# Refining a nanobody against a bacterial FCD domain-containing protein

The target, an FCD domain-containing protein: MCIKTYNQLMQRQESFLRKHYLFEMLIFEIYNTLQSFSPSSLNTVELFSELSPFLKARISFIMHSQTDASDLFKTHEEIIKYVADLLADKIFSIHVKNGGYYYEQVEK

The starting nanobody: QVQLQESGGGLVQPGGSLRLSCAASGSVLLVLINGWYRQAPGKQREQVATIKLFGGTRYADSVKGRFTISRDNAKNTVYLQMNSLKPEDTAVYYCNAIYLALSFRVGESWGQGTQVTVSS

Computed backbone of the complex, before any changes:
């Protein structure tokens, strides 16, 4: 995958989530979930199941009703993966191993 | 950058109560204070209580039924009500937040901590 094409997809995915008011809410909720389950690992299915009913319903509605969603995310799990990967990239204490995500605070 | 300020710690007798506060300030687009951790001397930092954006809460088993976390969104403040305090609750208590900076970058912040000491 060309770096330019990859960056364009990532920008479109972020813009889509912001358009539907999901980006910030998912960032906060997935971070909070990983922290609350620390040091246990959660995969994307488990992370989705731990979302508030509001967010689950919002994601399901968007995936069902928006024709452009399937070009950017094939499943709701891909939305979760996008956000969890972003958190693992940006937050030092968030890690990924074997498709599972976990929070582990490392003492300075 | 987000600044977190904990307050409400102190010395209390076993069975007593304290209320911790964590307030967030700074130039950010959004901030969410997630909850409280604690660290006793010689131990790893452990999670005490968390509160989700939509109000869901989780507690460490050791504090269930004694501690209550709550949020005042208008003040960007999260509270930890600690009742029936025990000597094993003695620790430095830290609050934690995730934020979205003005540059749209995601970041994590920790407070400086507030000491809670439970002793006769």
């Amino acid at each position: 995958m060309c770096i330019k094409t990859y960056n364009q997809l990532m920008q479109r995915q972020e813009s889509f989530l912001r358009k539907h008011y999901l980006f910030e809410m998912l960032i906060f909720e997935i971070y909070n979930t990983l922290q609350s389950f620390s040091p246990s690992s959660l995969n994307t299915v488990e992370l989705f199941s731990e979302l508030s009913p509001f967010l689950k319903a919002r994601i399901s509605f968007i995936m069902h009703s928006q024709t452009d969603a399937s070009d950017l995310f094939k499943t709701h799990e891909e939305i979760i993966k996008y956000v969890a990967d972003l958190l693992a990239d940006k937050i030092f204490s968030i890690h990924v191993k074997n498709g599972g995500y976990y929070y582990e605070q490392v003492e300075k | 950058q987000v600044q977190l300020q904990e307050s409400g710690g102190g010395l209390v007798q076993p069975g007593g109560s304290l209320r911790l506060s964590c307030a967030a300030s700074g130039s950010v687009l959004l901030v969410l204070i997630n909850g409280w951790y604690r660290q006793a001397p010689g131990k790893q930092r452990e999670q005490v209580a968390t509160i989700k954006l939509f109000g869901g809460t989780r507690y460490a088993d050791s504090v269930k039924g004694r501690f209550t976390i709550s949020r005042d969104n208008a003040k960007n403040t999260v509270y930890l009500q600690m009742n029936s305090l025990k000597p094993e609750d003695t620790a430095v208590y830290y609050c934690n937040a995730i934020y979205l900076a003005l540059s749209f970058r995601v970041g994590e912040s920790w407070g400086q901590g507030t000491q809670v000491t439970v002793s006769s």

The site centered on a helical stretch of the target running from E24 to F37. The nanobody's CDR1 and CDR3 met target F28 and Y31, its framework reached Q35, and CDR2 lay against M25 and a patch around L55. CDR3 also touched target I91 and Y103. Residues are numbered sequentially along each chain, not by an antibody scheme.

Every structure and verdict here reflects how a computer model saw the interface, and none came from an experiment. Each step was made on the template, the best design up to that point, and its replacements were carried forward only if they improved on it.

## The contacts around target Y31 and F28

The first step combined R58Q and E108W. Binder R58, in CDR2, had rested against target F37. Binder E108, in CDR3, had hydrogen-bonded to target Y31 and Y103 and touched I91. Binding under this pair was predicted to be severely impaired, and the variant could not be placed reliably. Tryptophan is bulky and cannot accept hydrogen bonds as a carboxylate does, though R58Q may have shared the blame.

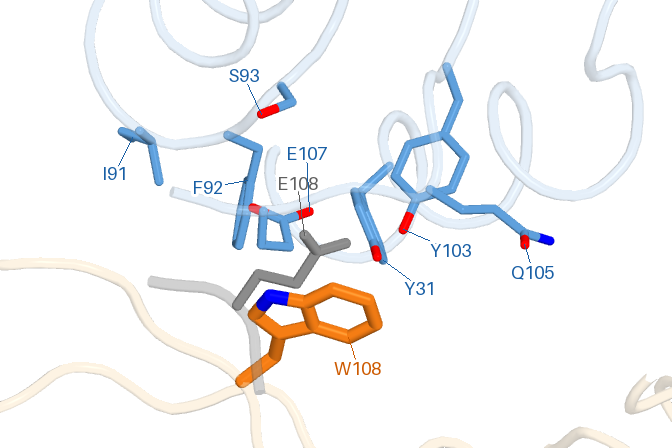
E108W near target Y31, I91 and Y103, with the old side chain gray, the new one orange and target residues blue. Each close-up shows one of several predicted models, with close polar atoms joined by dashes; the text counts only contacts that most of the models share.

The next step made E108L alone, putting leucine where the glutamate had bridged the two target tyrosines. The predicted call was worse, again with an uncertain binding geometry. Leucine offers nonpolar contact but no side-chain hydrogen bonds, which suggested that the glutamate's polar tip mattered.

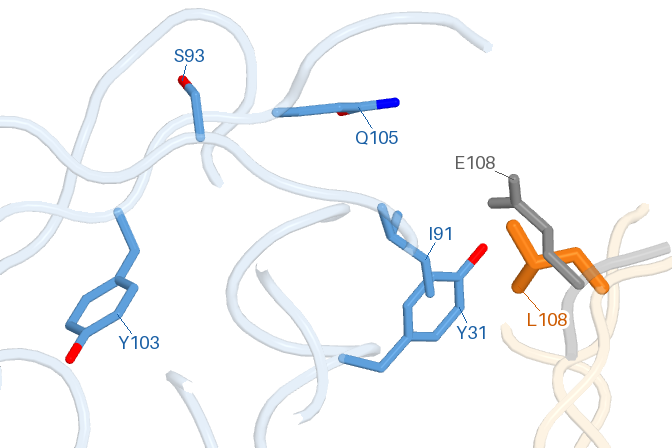
E108L beside target Y31, I91 and Y103.

L32T and I98M followed. Binder L32 in CDR1 and I98 in CDR3 had both leaned on target F28, and I98 also on Y31. The pair rendered the binder less potent in the prediction, with no dependable pose. Threonine's polarity or methionine's longer, more flexible chain might have disturbed the fit against these aromatic rings.

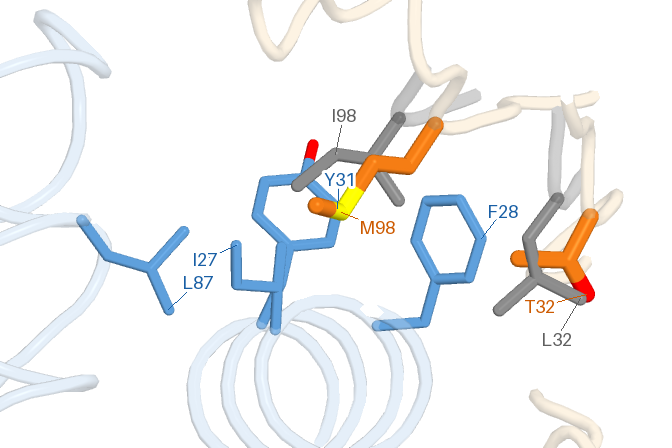
I98M and L32T around target I27, F28 and Y31.

Then came L30F and G107S. Binder L30, in CDR1, had contacted target E24 and F28, while G107, in CDR3, only grazed I91. This variant showed improved predicted binding and became the template. F30 and S107 kept the same partners, and binder N34 gained contact with target N32. An aromatic ring might have suited target F28, but the contacts changed too little to credit either replacement.

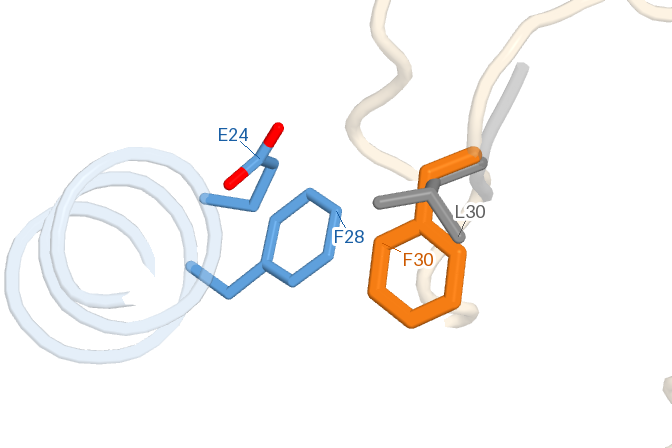
L30F next to target E24 and F28.

## CDR3 and CDR2 along the target helix

N96Y and V106I both altered CDR3. Binder N96 had hydrogen-bonded to target Y31 and Q35, and V106 had sat against I27 and K90. Binding was predicted to be strongly impaired, and no trustworthy arrangement emerged. Tyrosine probably could not reproduce the short asparagine's hydrogen bonds in the same space, although the larger residue at 106 could also have contributed.

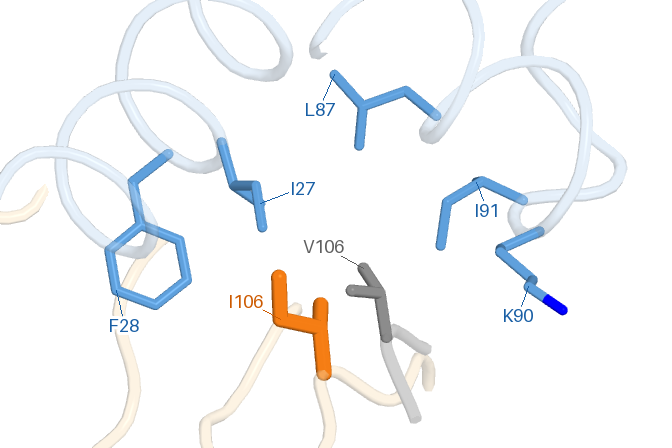
V106I among target I27, L87, K90 and I91.

The following step paired K52R with S107F. Binder K52, in CDR2, had donated a hydrogen bond to the backbone of target E50, and S107 had brushed I91. The computed call was far worse, with the pose left in doubt. Arginine keeps the charge but changes the hydrogen-bond geometry, and phenylalanine adds much bulk at a previously small position. Either could have been responsible.

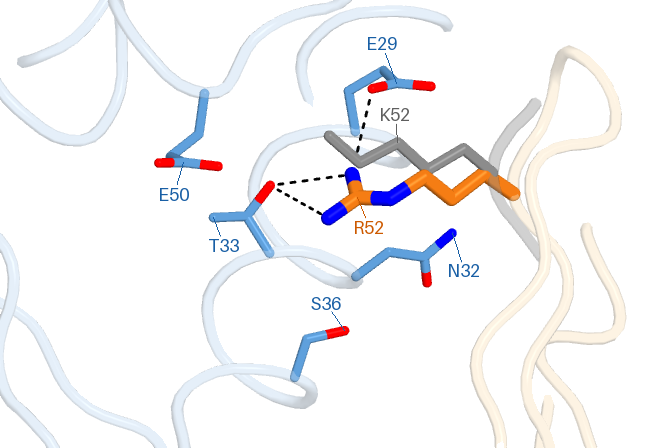
K52R near target N32, T33 and E50.

N96W and V106L returned to the binder's hydrogen bonds with target Y31 and Q35 and its contacts with I27 and K90. They rendered the binder much less potent by prediction, and its placement was unreliable. As before, a ring at 96 came with a larger side chain at 106, so crowding was plausible but could not be assigned to one position.

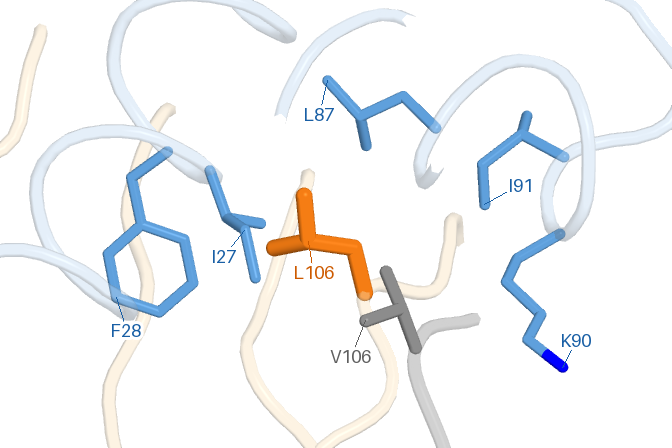
V106L, overlaid on the template's pose, near target I27, L87 and K90.

L100I was tried alone, at a CDR3 position where leucine had touched target E24. The variant showed improved binding in the model and became the template. I100 kept that contact and added target F28. The two side chains are isomers, so the gain probably came from shape, with branching nearer the backbone fitting the helix more closely.

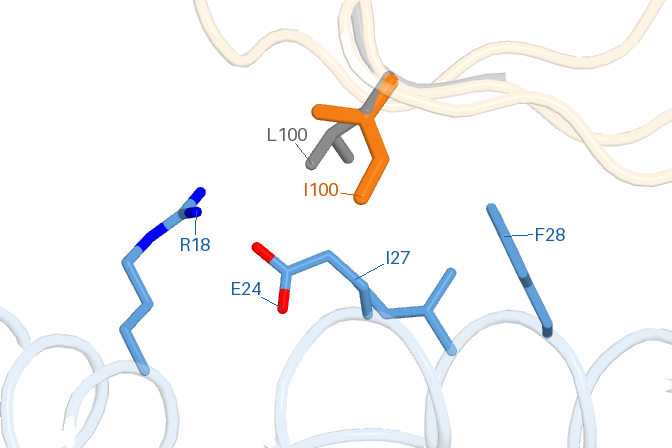
L100I near target E24, I27 and F28.

## Target F28 and the CDR2 side of the site

F30I and I98N changed two binder residues that shared target F28, with F30 also touching E24 and I98 touching Y31. Binding was predicted to be greatly impaired, and the model settled on no convincing complex. Placing a polar amide against two aromatic rings was a likely cost, though F30I was not tested separately.

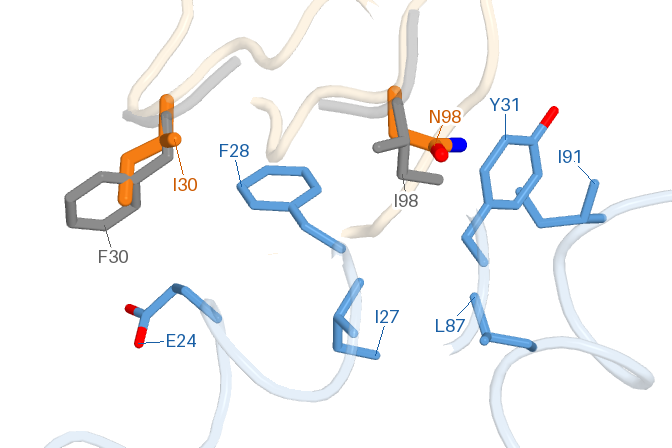
I98N and F30I around target E24, F28 and Y31.

In CDR2, T50Y was combined with R58L. Binder T50 had hydrogen-bonded to target S36, and R58 had lain against S36 and F37. The predicted call was far worse, without a credible pose. Tyrosine may have been too large for threonine's place, or leucine a poor substitute for the long, charged arginine.

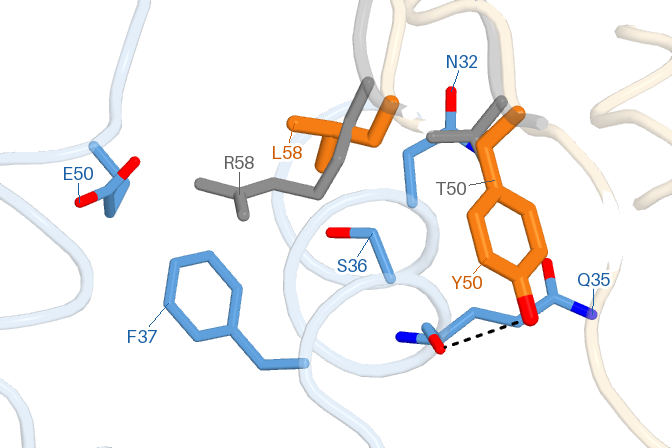
T50Y and R58L beside target Q35, S36 and F37.

L32A and I98V shortened two binder side chains that had met target F28 and, in the case of I98, Y31. They left the binder about as potent as before in the prediction, so the template stood. A32 still reached target F28, and V98 touched I27, F28 and Y31. Binder L53 gained target F28, I100 exchanged F28 for F23, and T50 lost its packing against S36. Smaller nonpolar residues seemed tolerable, perhaps because their neighbors adjusted.

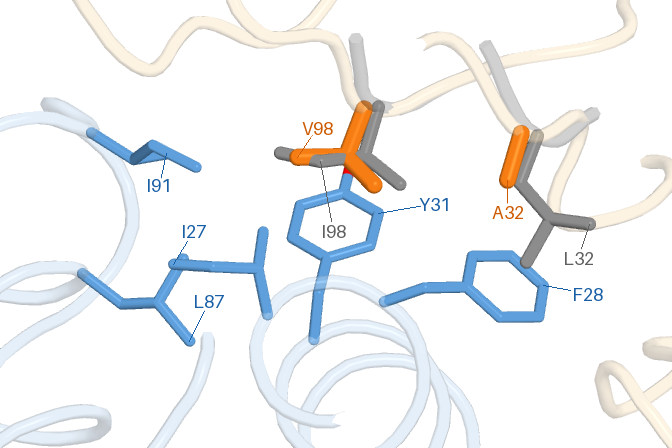
I98V and L32A near target I27, F28 and Y31.

F54N and I98Q came next. Binder F54, in CDR2, had nestled against target S52, F54 and L55, and I98 against F28 and Y31. The variant showed sharply reduced predicted binding and could not be positioned with confidence. Both replacements put amides on largely hydrophobic surfaces, so either or both could explain the loss.

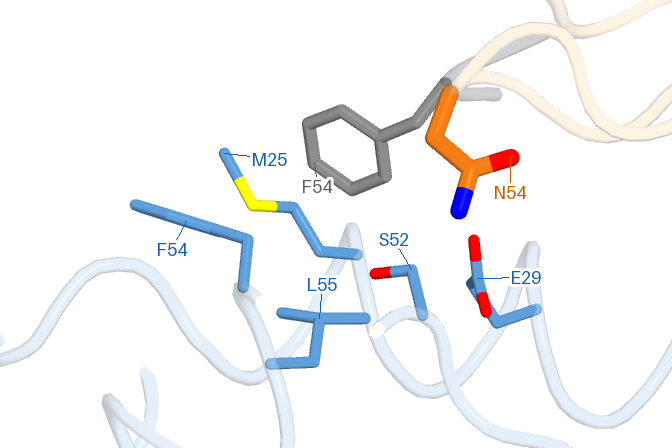
F54N, overlaid on the template's pose, near target M25, S52, F54 and L55.

F30L restored the starting residue where binder F30 had contacted target E24 and F28. Binding was predicted to be essentially preserved, and the template kept F30. Leucine touched the same two residues. The ring thus appeared dispensable in this background, which cautioned against crediting it with the earlier gain from L30F and G107S.

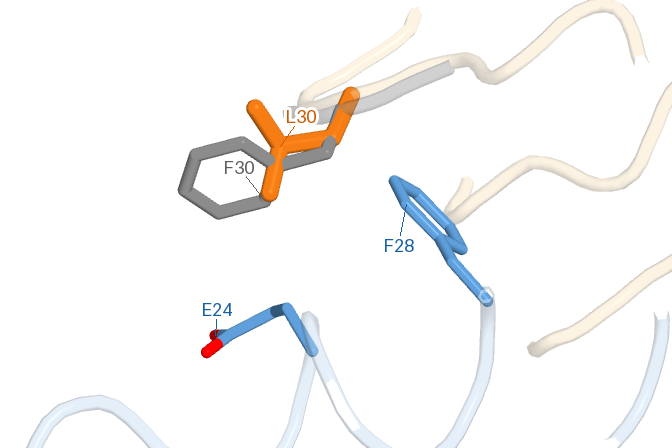
F30L next to target E24 and F28.

## The flanks at target M25 and I91

L53K and E108R introduced two positive charges. Binder L53, in CDR2, had contacted target M25, and E108 had bridged Y31 and Y103 beside I91. The computed call was far worse, and the binding mode was unresolved. Lysine is a poor match for methionine's nonpolar surface, and arginine cannot stand in for a hydrogen-bond acceptor. The latter reading agreed with the other replacements at 108.

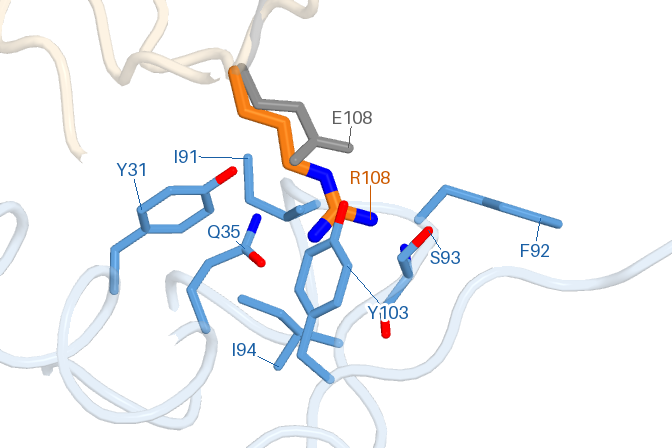
E108R, overlaid on the template's pose, near target Y31, I91 and Y103.

L53F and I98L kept both binder positions hydrophobic, where L53 had met target M25 and I98 had met F28 and Y31. The pair rendered the binder much less potent in the model. F53 left target M25 and only skimmed E29 and N32, while L98 touched I27, F28, Y31 and I91. Binder Q47 and K52 gained hydrogen bonds to the target Q35 backbone and T33, respectively. The binder I51 backbone lost one to target N32, and T50 and N96 lost packing against S36 and Y31. Losing M25 may have hurt, but the contacts did not clearly explain so large a drop.

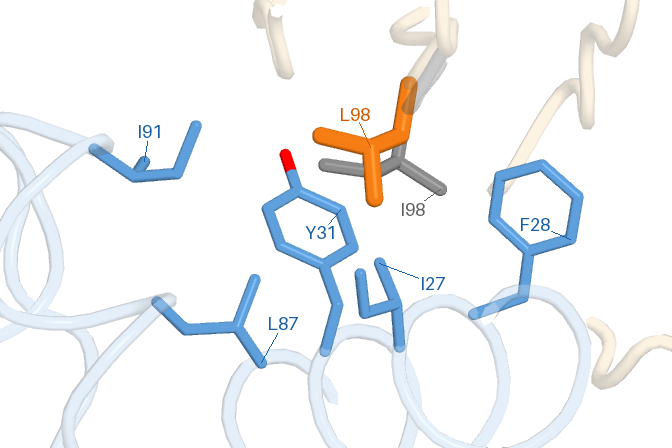
I98L among target I27, F28, Y31 and I91.

V106P and S107G changed adjacent CDR3 residues. Binder V106 had touched target I27, L86 and K90, while S107 made only glancing contact with I91. The variant showed improved predicted binding and became the template. P106 added target L87, G107 still grazed I91, and binder I98 and I100 both gained I27. The Q47 hydrogen bond appeared here too, as did the same losses at T50, I51 and N96, so those shifts alone probably decided neither outcome. A rigid proline beside a flexible glycine may have seated the loop better, though their effects were not separated.

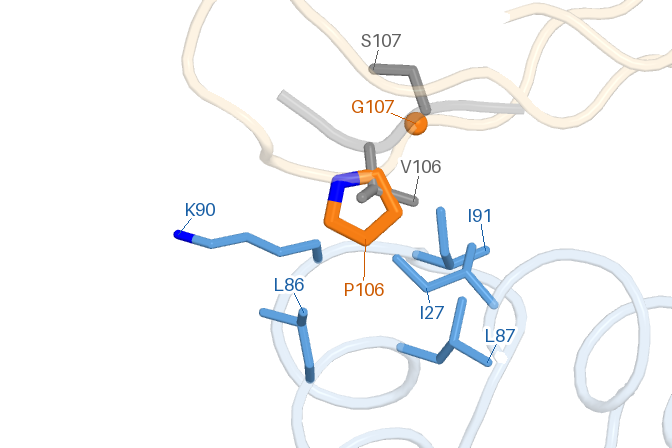
V106P and S107G near target I27, L86, L87, K90 and I91.

## The interface as a whole

The best design overall: QVQLQESGGGLVQPGGSLRLSCAASGSVLFVLINGWYRQAPGKQREQVATIKLFGGTRYADSVKGRFTISRDNAKNTVYLQMNSLKPEDTAVYYCNAIYIALSFRPGESWGQGTQVTVSS

It differed from the start by L30F, L100I and V106P, position 107 having returned to glycine. Its predicted binding was far better, and its interface was modelled with confidence. CDR3 also reached target R18 through F104 and formed a salt bridge to target E14 through R105.

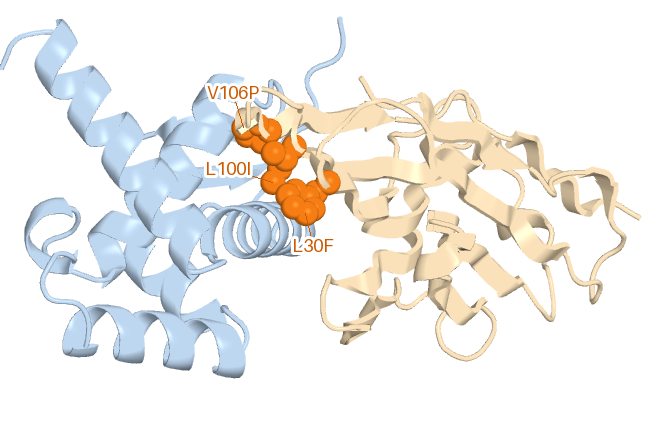
The final complex, with the target pale blue, the binder pale orange and side chains that differ from the start as orange spheres.

The predictions favored a close nonpolar fit over target I27, F28 and Y31. On the binder, that meant isoleucine at 100, isoleucine or valine at 98, and proline followed by glycine at 106 and 107, next to target L86, L87 and I91. Position 30 accepted phenylalanine or leucine, and 32 tolerated alanine alongside V98. The favored designs also kept binder L53 and F54 against target M25 and the L55 patch.

Around this core, the predictions favored retaining the binder's polar contacts: E108 to target Y31 and Y103, and N96 to Y31 and Q35. They disfavored replacing E108, as well as variants with amides at 54 or 98, large rings at 50, 53, 96 or 107, or changes to K52 or R58. Apart from E108, these warnings came from paired replacements and were less certain for any single position.